# Design review: a nanobody against a DUF2958 domain-containing protein

The site on this bacterial DUF2958 domain-containing protein posed a mixed chemical problem. Tryptophans, phenylalanines and aliphatic side chains lay among serines, lysines, glutamates and glycine-containing loops, so a binder had to cover greasy surface while accommodating the polar groups beside it. Every structure and binding outcome described here was computed, not measured.

Target sequence: MKMMTKELVSAFAKQGDTDGKGEEKTQVLAHFFTGSWDWWATEYDPKDRVFFGLVKGFEVELGSFSLDELEQNSCNVKPFGGVERDLYWQPKSLAEVRRSINGNGR

Starting nanobody: DVQLVESGGGLVQAGGSLRLSCAASGFTISRYDMYWGRQAPGKGREWVSGITAREATTAYASSVKGRFTISRDNAKNTLYLQMNNLKPEDTALYYCVKQEVDFSPSSATLKIYDYWGQGTQVTVSS

A model of the two together, with the target as the first chain:
């Protein structure tokens, strides 16, 4: 499965650096996941092939994650699969994503 | 040390039921995605079912959906597979599997790897 597309590269380039925009205006342009882990990408550096965004695993934290590492772990043989790109992702703000994490505490 | 010890296998007639157990030690079962895998004679390993960490979301291979139920008991640190309406094609060595996601946001490194137990044999007679 492709973790990156030409359309996503263009979208990340349009958004550029999100420092100082605030989380209501920062768009999450891609979502990657496996099992209990989620990576929500807000920035992408095409030179280093590294995303920046929100990561939910043991903790919820902002950080960097490598496109190459996501691709290396994309084997889809488990019921949850390996790392997959969310093909149904519709861009939404980082603030909305955080609210969905906090509001899903049932 | 991580250990996964499966039990509860055996010989059962088609249509019967078995419950497999996996006693985990060396880690807290609810912090990790856990799976059951199996390997039938002369075939490769296949995934049967999974349960996510904390939220306990479950998933199943299409061949077992509706017949098998994965669950866990966090107090006993034990994973279960309830198998109902067993068929001869369910005959296999069944494995408990722990998935580890080793991720570092500062170095952007990610490794996903699995620990497999020794397995418990399930044999379904026609």
């Amino acid at each position: 499965m492709k973790m990156m597309t030409k359309e996503l590269v263009s979208a990340f380039a349009k958004q550029g650096d999100t420092d100082g925009k605030g989380e209501e205006k920062t768009q999450v342009l891609a979502h990657f996941f496996t099992g209990s882990w989620d990576w929500w990408a807000t920035e992408y550096d095409p030179k280093d092939r590294v995303f920046f965004g929100l990561v939910k695993g043991f903790e919820v934290e902002l950080g960097s994650f490598s496109l190459d590492e996501l691709e290396q772990n994309s084997c889809n043989v488990k019921p949850f699969g390996g790392v997959e790109r969310d093909l149904y992702w519709q861009p939404k703000s980082l603030a909305e994503v955080r609210r969905s994490i906090n509001g899903n505490g049932r | 040390d991580v250990q996964l010890v499966e039990s509860g296998g055996g010989l059962v007639q088609a249509g019967g039921s078995l419950r497999l157990s996996c006693a985990a030690s060396g880690f807290t079962i609810s912090r990790y995605d856990m799976y059951w895998g199996r390997q039938a004679p002369g075939k490769g390993r296949e995934w049967v079912s999974g349960i996510t960490a904390r939220e306990a979301t479950t998933a199943y291979a299409s061949s077992v959906k509706g017949r098998f139920t994965i669950s866990r008991d966090n107090a006993k640190n034990t994973l279960y597979l309830q198998m109902n309406n067993l068929k001869p094609e369910d005959t296999a060595l069944y494995y408990c599997v722990k998935q580890e996601v080793d991720f570092s946001p500062s170095s952007a490194t990610l490794k996903i790897y699995d620990y497999w137990g020794q397995g418990t044999q399930v044999t379904v007679s026609s």

Numbering runs sequentially along each chain, not by an antibody scheme. Each mutant of the nanobody was made from and compared with the reference, the best design up to that point, beginning with the starting sequence.

## 1. Pro105→Asp + Ile112→Thr

In CDR3, Pro105 lay against target Gly63 and shared a backbone hydrogen bond with Ser64, while Ile112 touched target Asn73 and bonded to it through its backbone. With both mutations in place, predicted binding fell sharply. No reliable bound arrangement emerged. Lost loop rigidity, added charge or reduced hydrophobic surface could each have contributed.

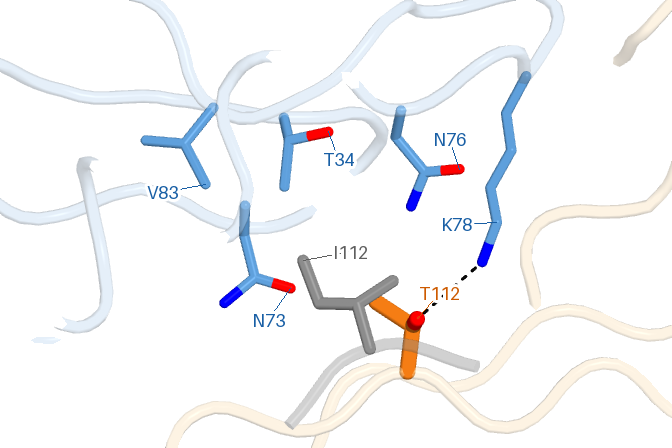
Ile112→Thr, with the old side chain in gray, the new one in orange and target residues, including Asn73 and Lys78, in blue. Throughout, dashed lines are the polar contacts of just the one model drawn; some don't hold up in repeat predictions, and the text doesn't count them.

## 2. Leu110→Asp

Leu110 in CDR3 sat among target Trp39, Glu69, Leu70 and Asn73. The mutation amounted to a large downgrade in modelled binding. The nanobody could not be placed with confidence, probably because a carboxylate was costly to bury against tryptophan and leucine and was repelled by target Glu69.

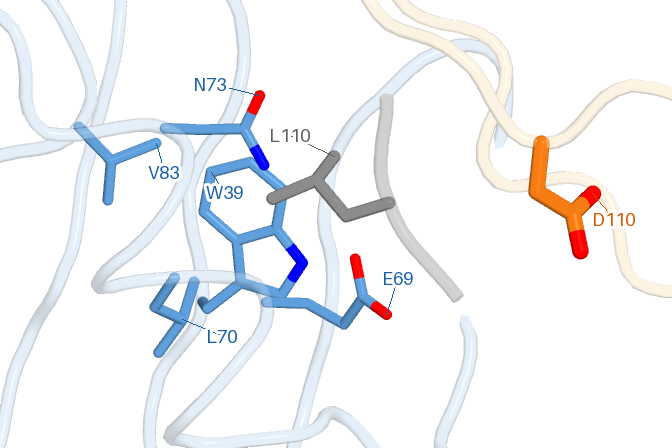
Leu110→Asp laid onto the earlier design's pose, with target Trp39, Glu69, Leu70 and Asn73.

## 3. Val101→Gly

Val101 in CDR3 rested on target Trp37. Glycine was tried, and binding dropped steeply in the model. The complex was left poorly defined. Removing the side chain likely uncovered the indole ring and also made the loop more flexible.

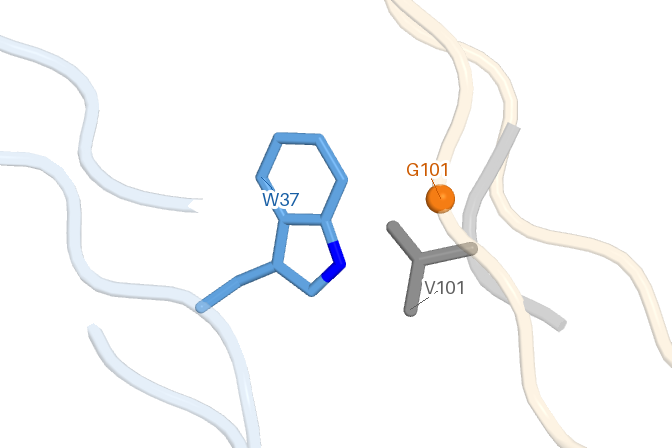
Val101→Gly beside target Trp37.

## 4. Phe103→Leu

Phe103 in CDR3 nestled against target Trp37, Trp39, Val55 and Phe65. With leucine in place, computed binding fell. There was no dependable pose to inspect, but the loss suggested that this largely aromatic patch suited a broad, flat ring better than a smaller, branched hydrocarbon.

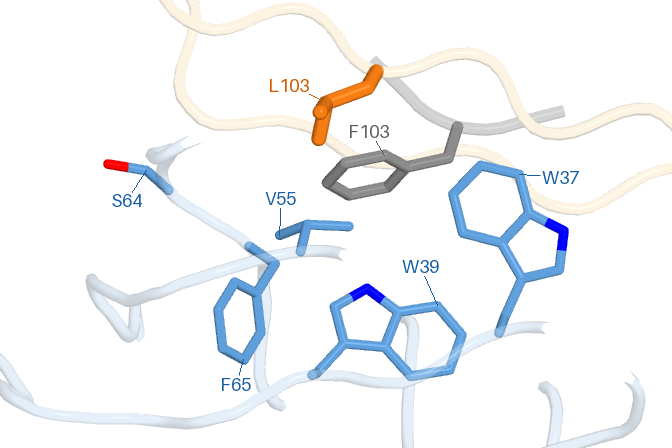
Phe103→Leu among target Trp37, Trp39, Val55 and Phe65.

## 5. Pro105→Thr

Pro105 contacted the target strand at Gly63 and Ser64. Threonine was a roughly neutral mutation for predicted binding and was not kept. It touched target Glu61 and Gly63, so the proline ring appeared dispensable when another compact, uncharged residue took its place.

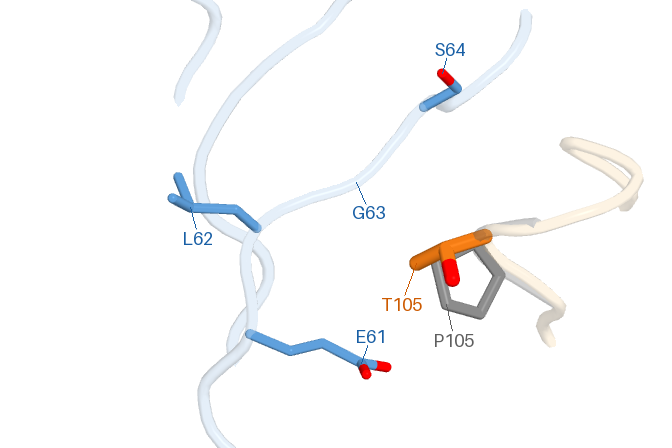
Pro105→Thr along target Glu61, Leu62, Gly63 and Ser64.

## 6. Thr57→Asp + Ala59→Met

In CDR2, Thr57 only grazed target Phe80, while Ala59 lay against Pro79 and Phe80. When the pair was tried, modelled binding rose greatly, and this mutant became the reference. Neither new residue kept a consistent contact with the target, although binder Val101 now reached target Trp39. The contacts did not readily explain so large a gain, and neither mutation could be credited alone.

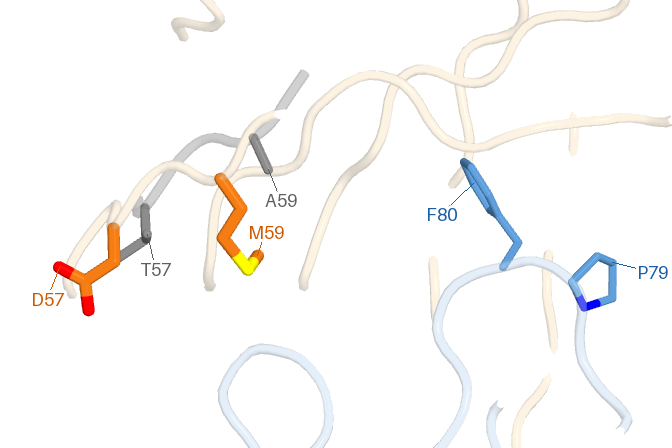
Thr57→Asp + Ala59→Met with target Pro79 and Phe80.

## 7. Phe103→Tyr + Ile112→Arg

Phe103 occupied the target's aromatic patch, and Ile112 now touched both target Asn73 and Lys78. With these mutations in place, predicted binding fell far below the reference. No convincing complex formed in the model. Arginine may have been repelled by target Lys78, though this mutant alone could not separate the two changes.

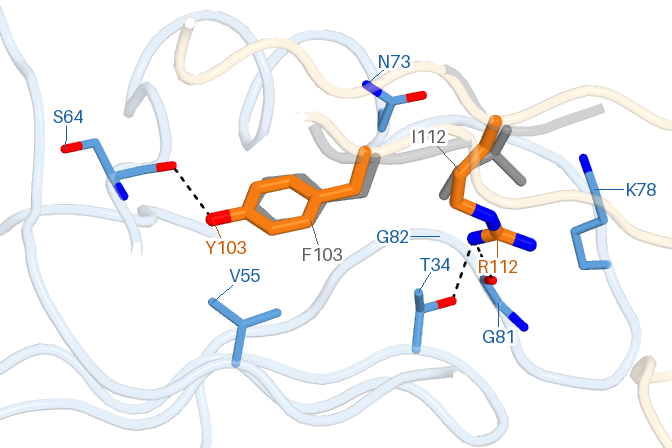
Phe103→Tyr + Ile112→Arg with target Val55, Ser64, Asn73 and Lys78.

## 8. Leu110→Tyr

Leu110 fitted between target Trp39 and the helix bearing Glu69, Leu70 and Asn73, with its backbone bonded to Glu69 and Asn73. Tyrosine was a severe downgrade to computed binding. Its placement was uncertain. Together with the aspartate result, this suggested a recess suited to a medium aliphatic side chain, with little tolerance for charge or a long, polar-tipped ring.

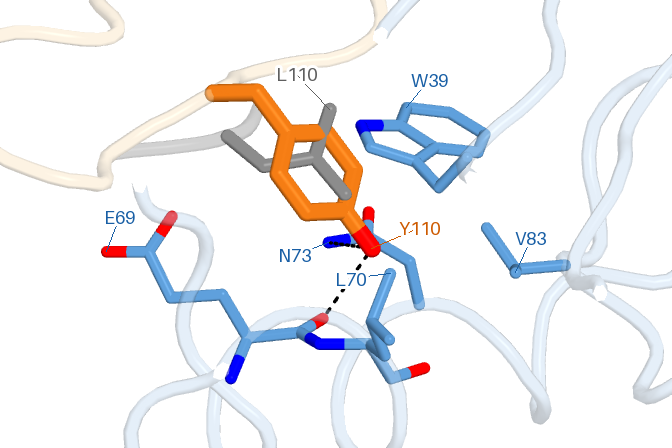
Leu110→Tyr among target Trp39, Glu69, Leu70 and Asn73.

## 9. Tyr32→Arg + Phe103→Ile

Tyr32 in CDR1 leaned on target Phe58, and Phe103 on the patch around target Trp37 and Trp39. The pair was tried, and predicted binding dropped heavily. The model settled on no trustworthy pose. Two aromatic rings had gone at once, and although the earlier leucine mutant made position 103 a plausible contributor, the cost at position 32 remained unknown.

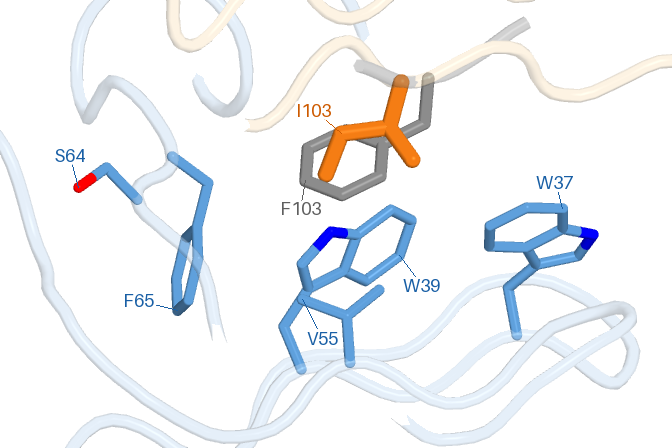
Phe103→Ile with target Trp37, Trp39, Val55 and Phe65.

## 10. Phe103→Tyr

Phe103, in contact with target Trp37, Trp39, Val55 and Phe65, was this time changed alone. With tyrosine in place, modelled binding stayed about level, and the reference kept phenylalanine. Tyr103 gave up target Trp39 but hydrogen-bonded to the backbone of Ser64, while binder Pro105 left target Gly63. The new bond may have offset the lost packing. This tolerance pointed to Arg112, alone or in combination, as the likely liability in mutant 7.

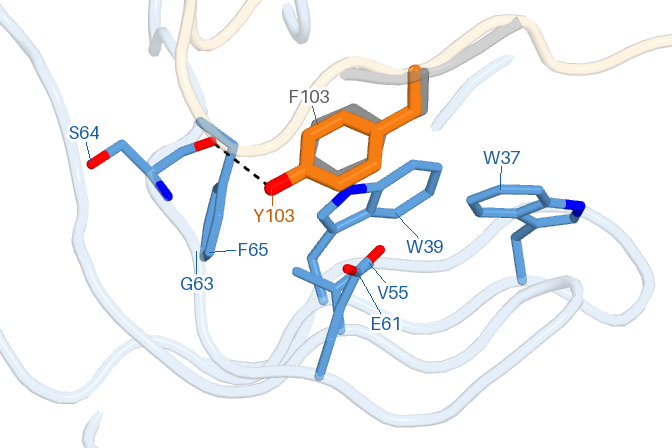
Phe103→Tyr with target Trp37, Trp39, Val55, Ser64 and Phe65.

## 11. Ala108→Leu

Ala108 in CDR3 lay over target Ser64 and Phe65. Leucine was an upgrade to predicted binding and joined Asp57 and Met59 in the new reference. It kept those contacts and extended to target Val50. The extra hydrophobic burial apparently outweighed losses elsewhere: binder Pro105 parted from target Gly63 and Ser64, and binder Ile112 lost its backbone bond to target Asn73.

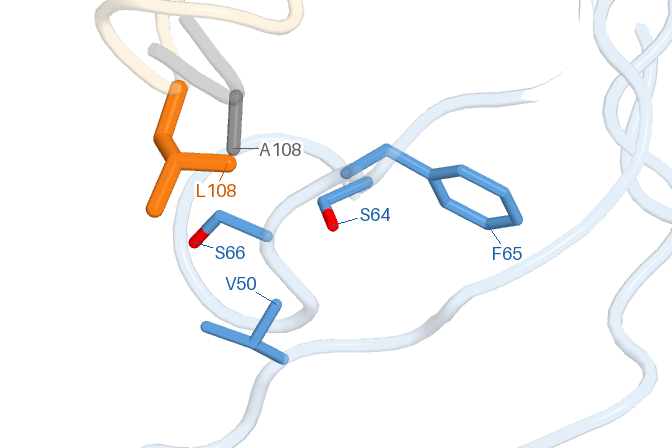
Ala108→Leu near target Val50, Ser64, Phe65 and Ser66.

## 12. Tyr35→Ser + Ala53→Leu

Tyr35 in CDR1 pressed against target Phe80, and Ala53 in CDR2 just brushed target Ser36. When both mutations were tried, computed binding dropped. Leu53 gained packing and a backbone hydrogen bond with target Ser36, but Ser35 scarcely reached Phe80. Binder Ile112 gained a backbone bond to target Lys78, whereas binder Tyr32, Val101 and Asp114 lost their respective interactions with target Phe58, Trp39 and Lys78. These scattered losses seemed to outweigh the gains.

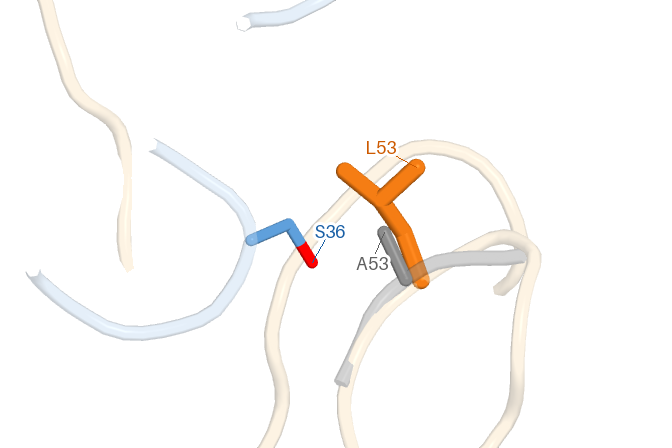
Ala53→Leu beside target Ser36.

## 13. Tyr35→Phe + Ile112→Met

Tyr35 met target Phe80, and Ile112 met target Asn73 and Lys78. With the two mutations in place, predicted binding fell. Both new residues kept those partners, and Met112 added target Thr34, but binder Val101 slipped off target Trp39. That loss may have mattered, though the contacts offered no clear explanation.

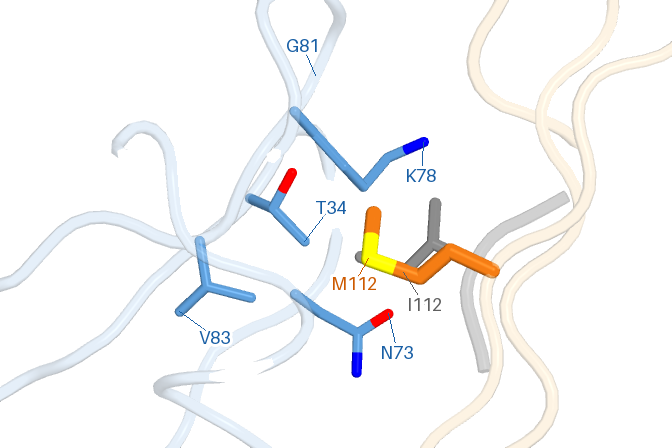
Ile112→Met with target Thr34, Asn73 and Lys78.

## 14. Glu55→Gly + Met59→Ala

In CDR2, Glu55 formed a salt bridge with target Lys56, while Met59 had no regular partner. The pair was a downgrade to modelled binding. The bridge vanished, and Ala59 returned to target Pro79 and Phe80. Binder Arg31 and Tyr35 gained contacts as Trp47, Thr52 and Gln99 lost some, suggesting a shifted fit. Either the missing charge pair or the partial reversal of mutant 6 could have been responsible.

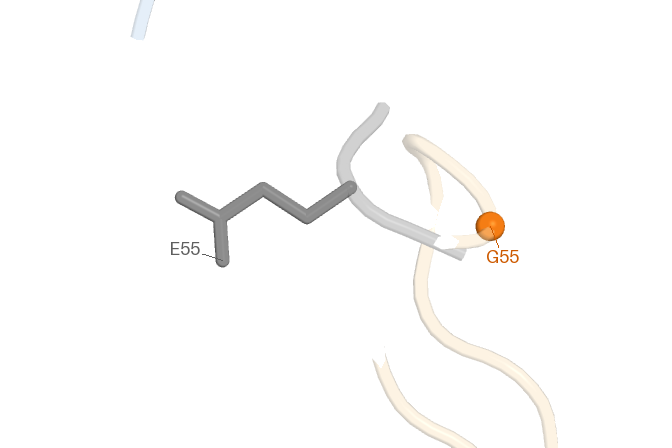
Glu55→Gly with the old binder laid onto the new pose and no target residue close enough to draw.

## 15. Glu55→Asp

Glu55, the partner of target Lys56, was shortened by one methylene. Aspartate was tried, and binding held about steady in the model, so glutamate stayed. Asp55 made only glancing contact with the lysine. A close salt bridge thus seemed unnecessary, although a nearby negative charge may still have helped.

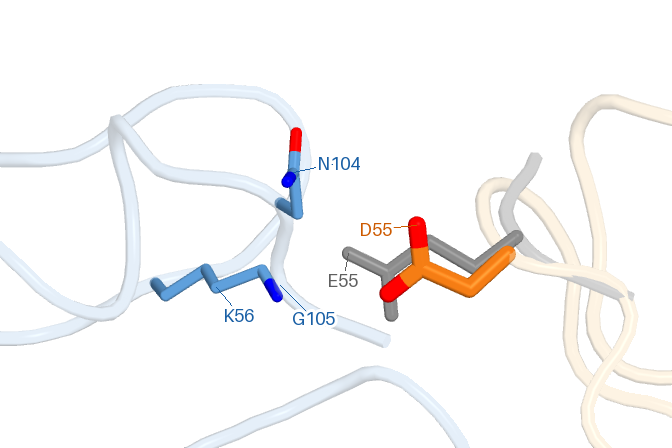
Glu55→Asp with target Lys56, Asn104 and Gly105.

## 16. Asp33→Gly

Asp33 in CDR1 lay against target Gly35 and Ser36, hydrogen-bonding to the serine's backbone and side chain. With glycine in place, predicted binding fell sharply. Gly33 only skimmed target Gly35. Binder Thr52 also left that loop and Phe103 lost target Trp39, while binder Ala53 and Met59 picked up contacts. The carboxylate had probably anchored the target loop and helped align the wider interface.

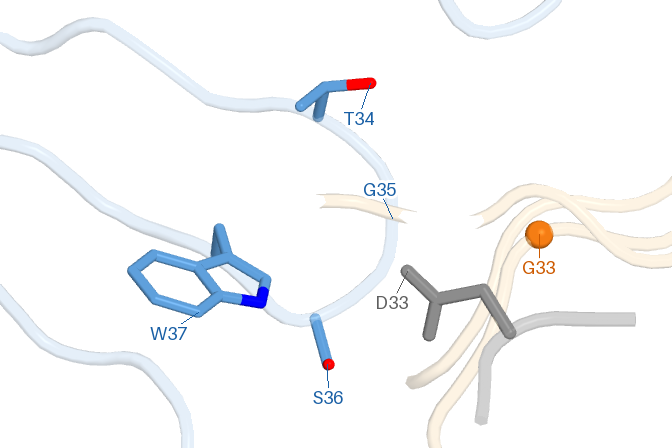
Asp33→Gly with target Thr34, Gly35, Ser36 and Trp37.

## 17. Asp33→Gly + Glu55→Lys

Asp33 bonded to target Ser36, and Glu55 paired with target Lys56. The combination was a major downgrade to computed binding. No bound pose could be assigned reliably. Losing Asp33 had already been very costly alone, so any further penalty from setting lysine near lysine could only be conjectured.

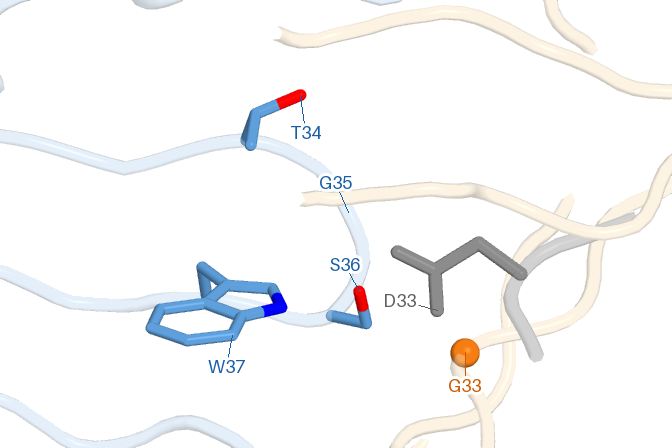
Asp33→Gly in the double mutant, with target Gly35, Ser36 and Trp37.

## 18. Leu108→Ala + Leu110→Ile

Leu108 covered target Val50, Ser64 and Phe65, and Leu110 sat between target Trp39 and the helix. When the pair was tried, modelled binding dropped. Ala108 lost target Val50, although it and binder Pro105 made backbone bonds to target Ser66 and Ser64, respectively. Ile110 kept its backbone bonds but no longer packed against target Asn73, and binder Thr52 and Phe103 lost target Ser36 and Trp39. Undoing mutant 11 could have accounted for the decline, leaving the effect of isoleucine unresolved.

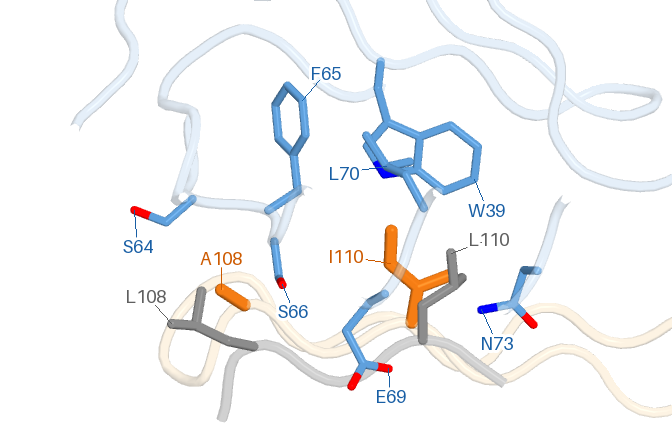
Leu108→Ala + Leu110→Ile with target Trp39, Phe65, Ser66, Leu70 and Asn73.

## 19. Leu108→Pro + Asp114→Glu

Leu108 lay on target Val50, Ser64 and Phe65, while Asp114 in CDR3 formed a salt bridge with target Lys78. With both mutations in place, predicted binding fell. Pro108 hardly met target Ser64 and Glu69, and Glu114 rested on target Phe80 without the bridge. Binder Pro105 gained target Val55 and Glu61, but binder Arg54 came close to the like-charged target Lys56. Poorer packing and poorer charge pairing were both plausible causes.

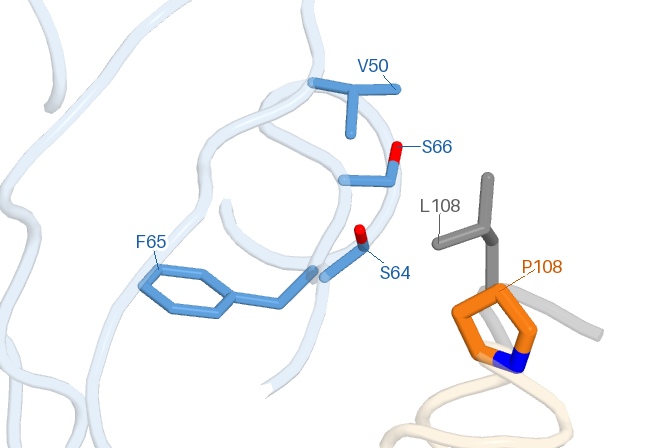
Leu108→Pro near target Val50, Ser64, Phe65 and Ser66.

## The final design and what this target wants

The best design was mutant 11, carrying Thr57→Asp + Ala59→Met + Ala108→Leu. It was predicted to bind far better than the starting nanobody, with moderate confidence in the modelled interface.

Final sequence: DVQLVESGGGLVQAGGSLRLSCAASGFTISRYDMYWGRQAPGKGREWVSGITAREADTMYASSVKGRFTISRDNAKNTLYLQMNNLKPEDTALYYCVKQEVDFSPSSLTLKIYDYWGQGTQVTVSS

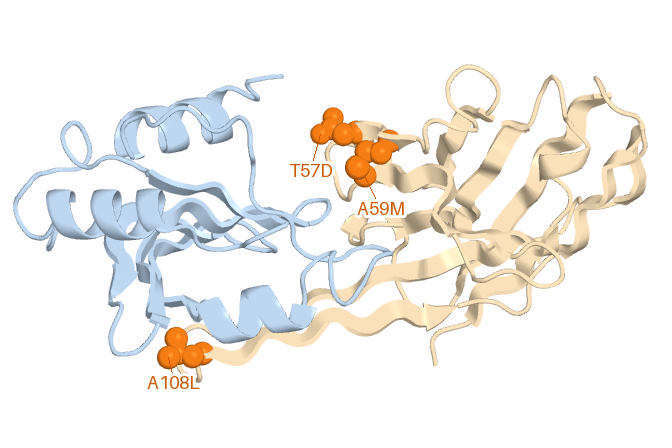
The whole final complex, with the target in pale blue, the binder in pale orange and side chains that differ from the start as orange spheres.

The predictions favored a hydrophobic CDR3 spread across the target's aromatic patch and neighboring helix. That meant valine at binder position 101 against target Trp37 and Trp39, phenylalanine or tyrosine at 103, leucine at 108 to reach target Val50, and leucine at 110 beside target Leu70. Isoleucine remained the choice at 112, though its replacements were only tested alongside other mutations.

Around that core, the models favored binder Asp33 for hydrogen bonding to target Ser36, and accepted either acidic residue at 55 near target Lys56. Binder Asp57 and Met59 were best kept together, since their benefit was neither separated nor explained. Support was less direct for binder Tyr32 on target Phe58, Tyr35 on target Phe80 and Asp114 opposite target Lys78, because none was changed alone.

The clearest changes to avoid in the binder, according to the predictions, were glycine at 33 or 101, an aliphatic replacement for the ring at 103, and aspartate or tyrosine at 110.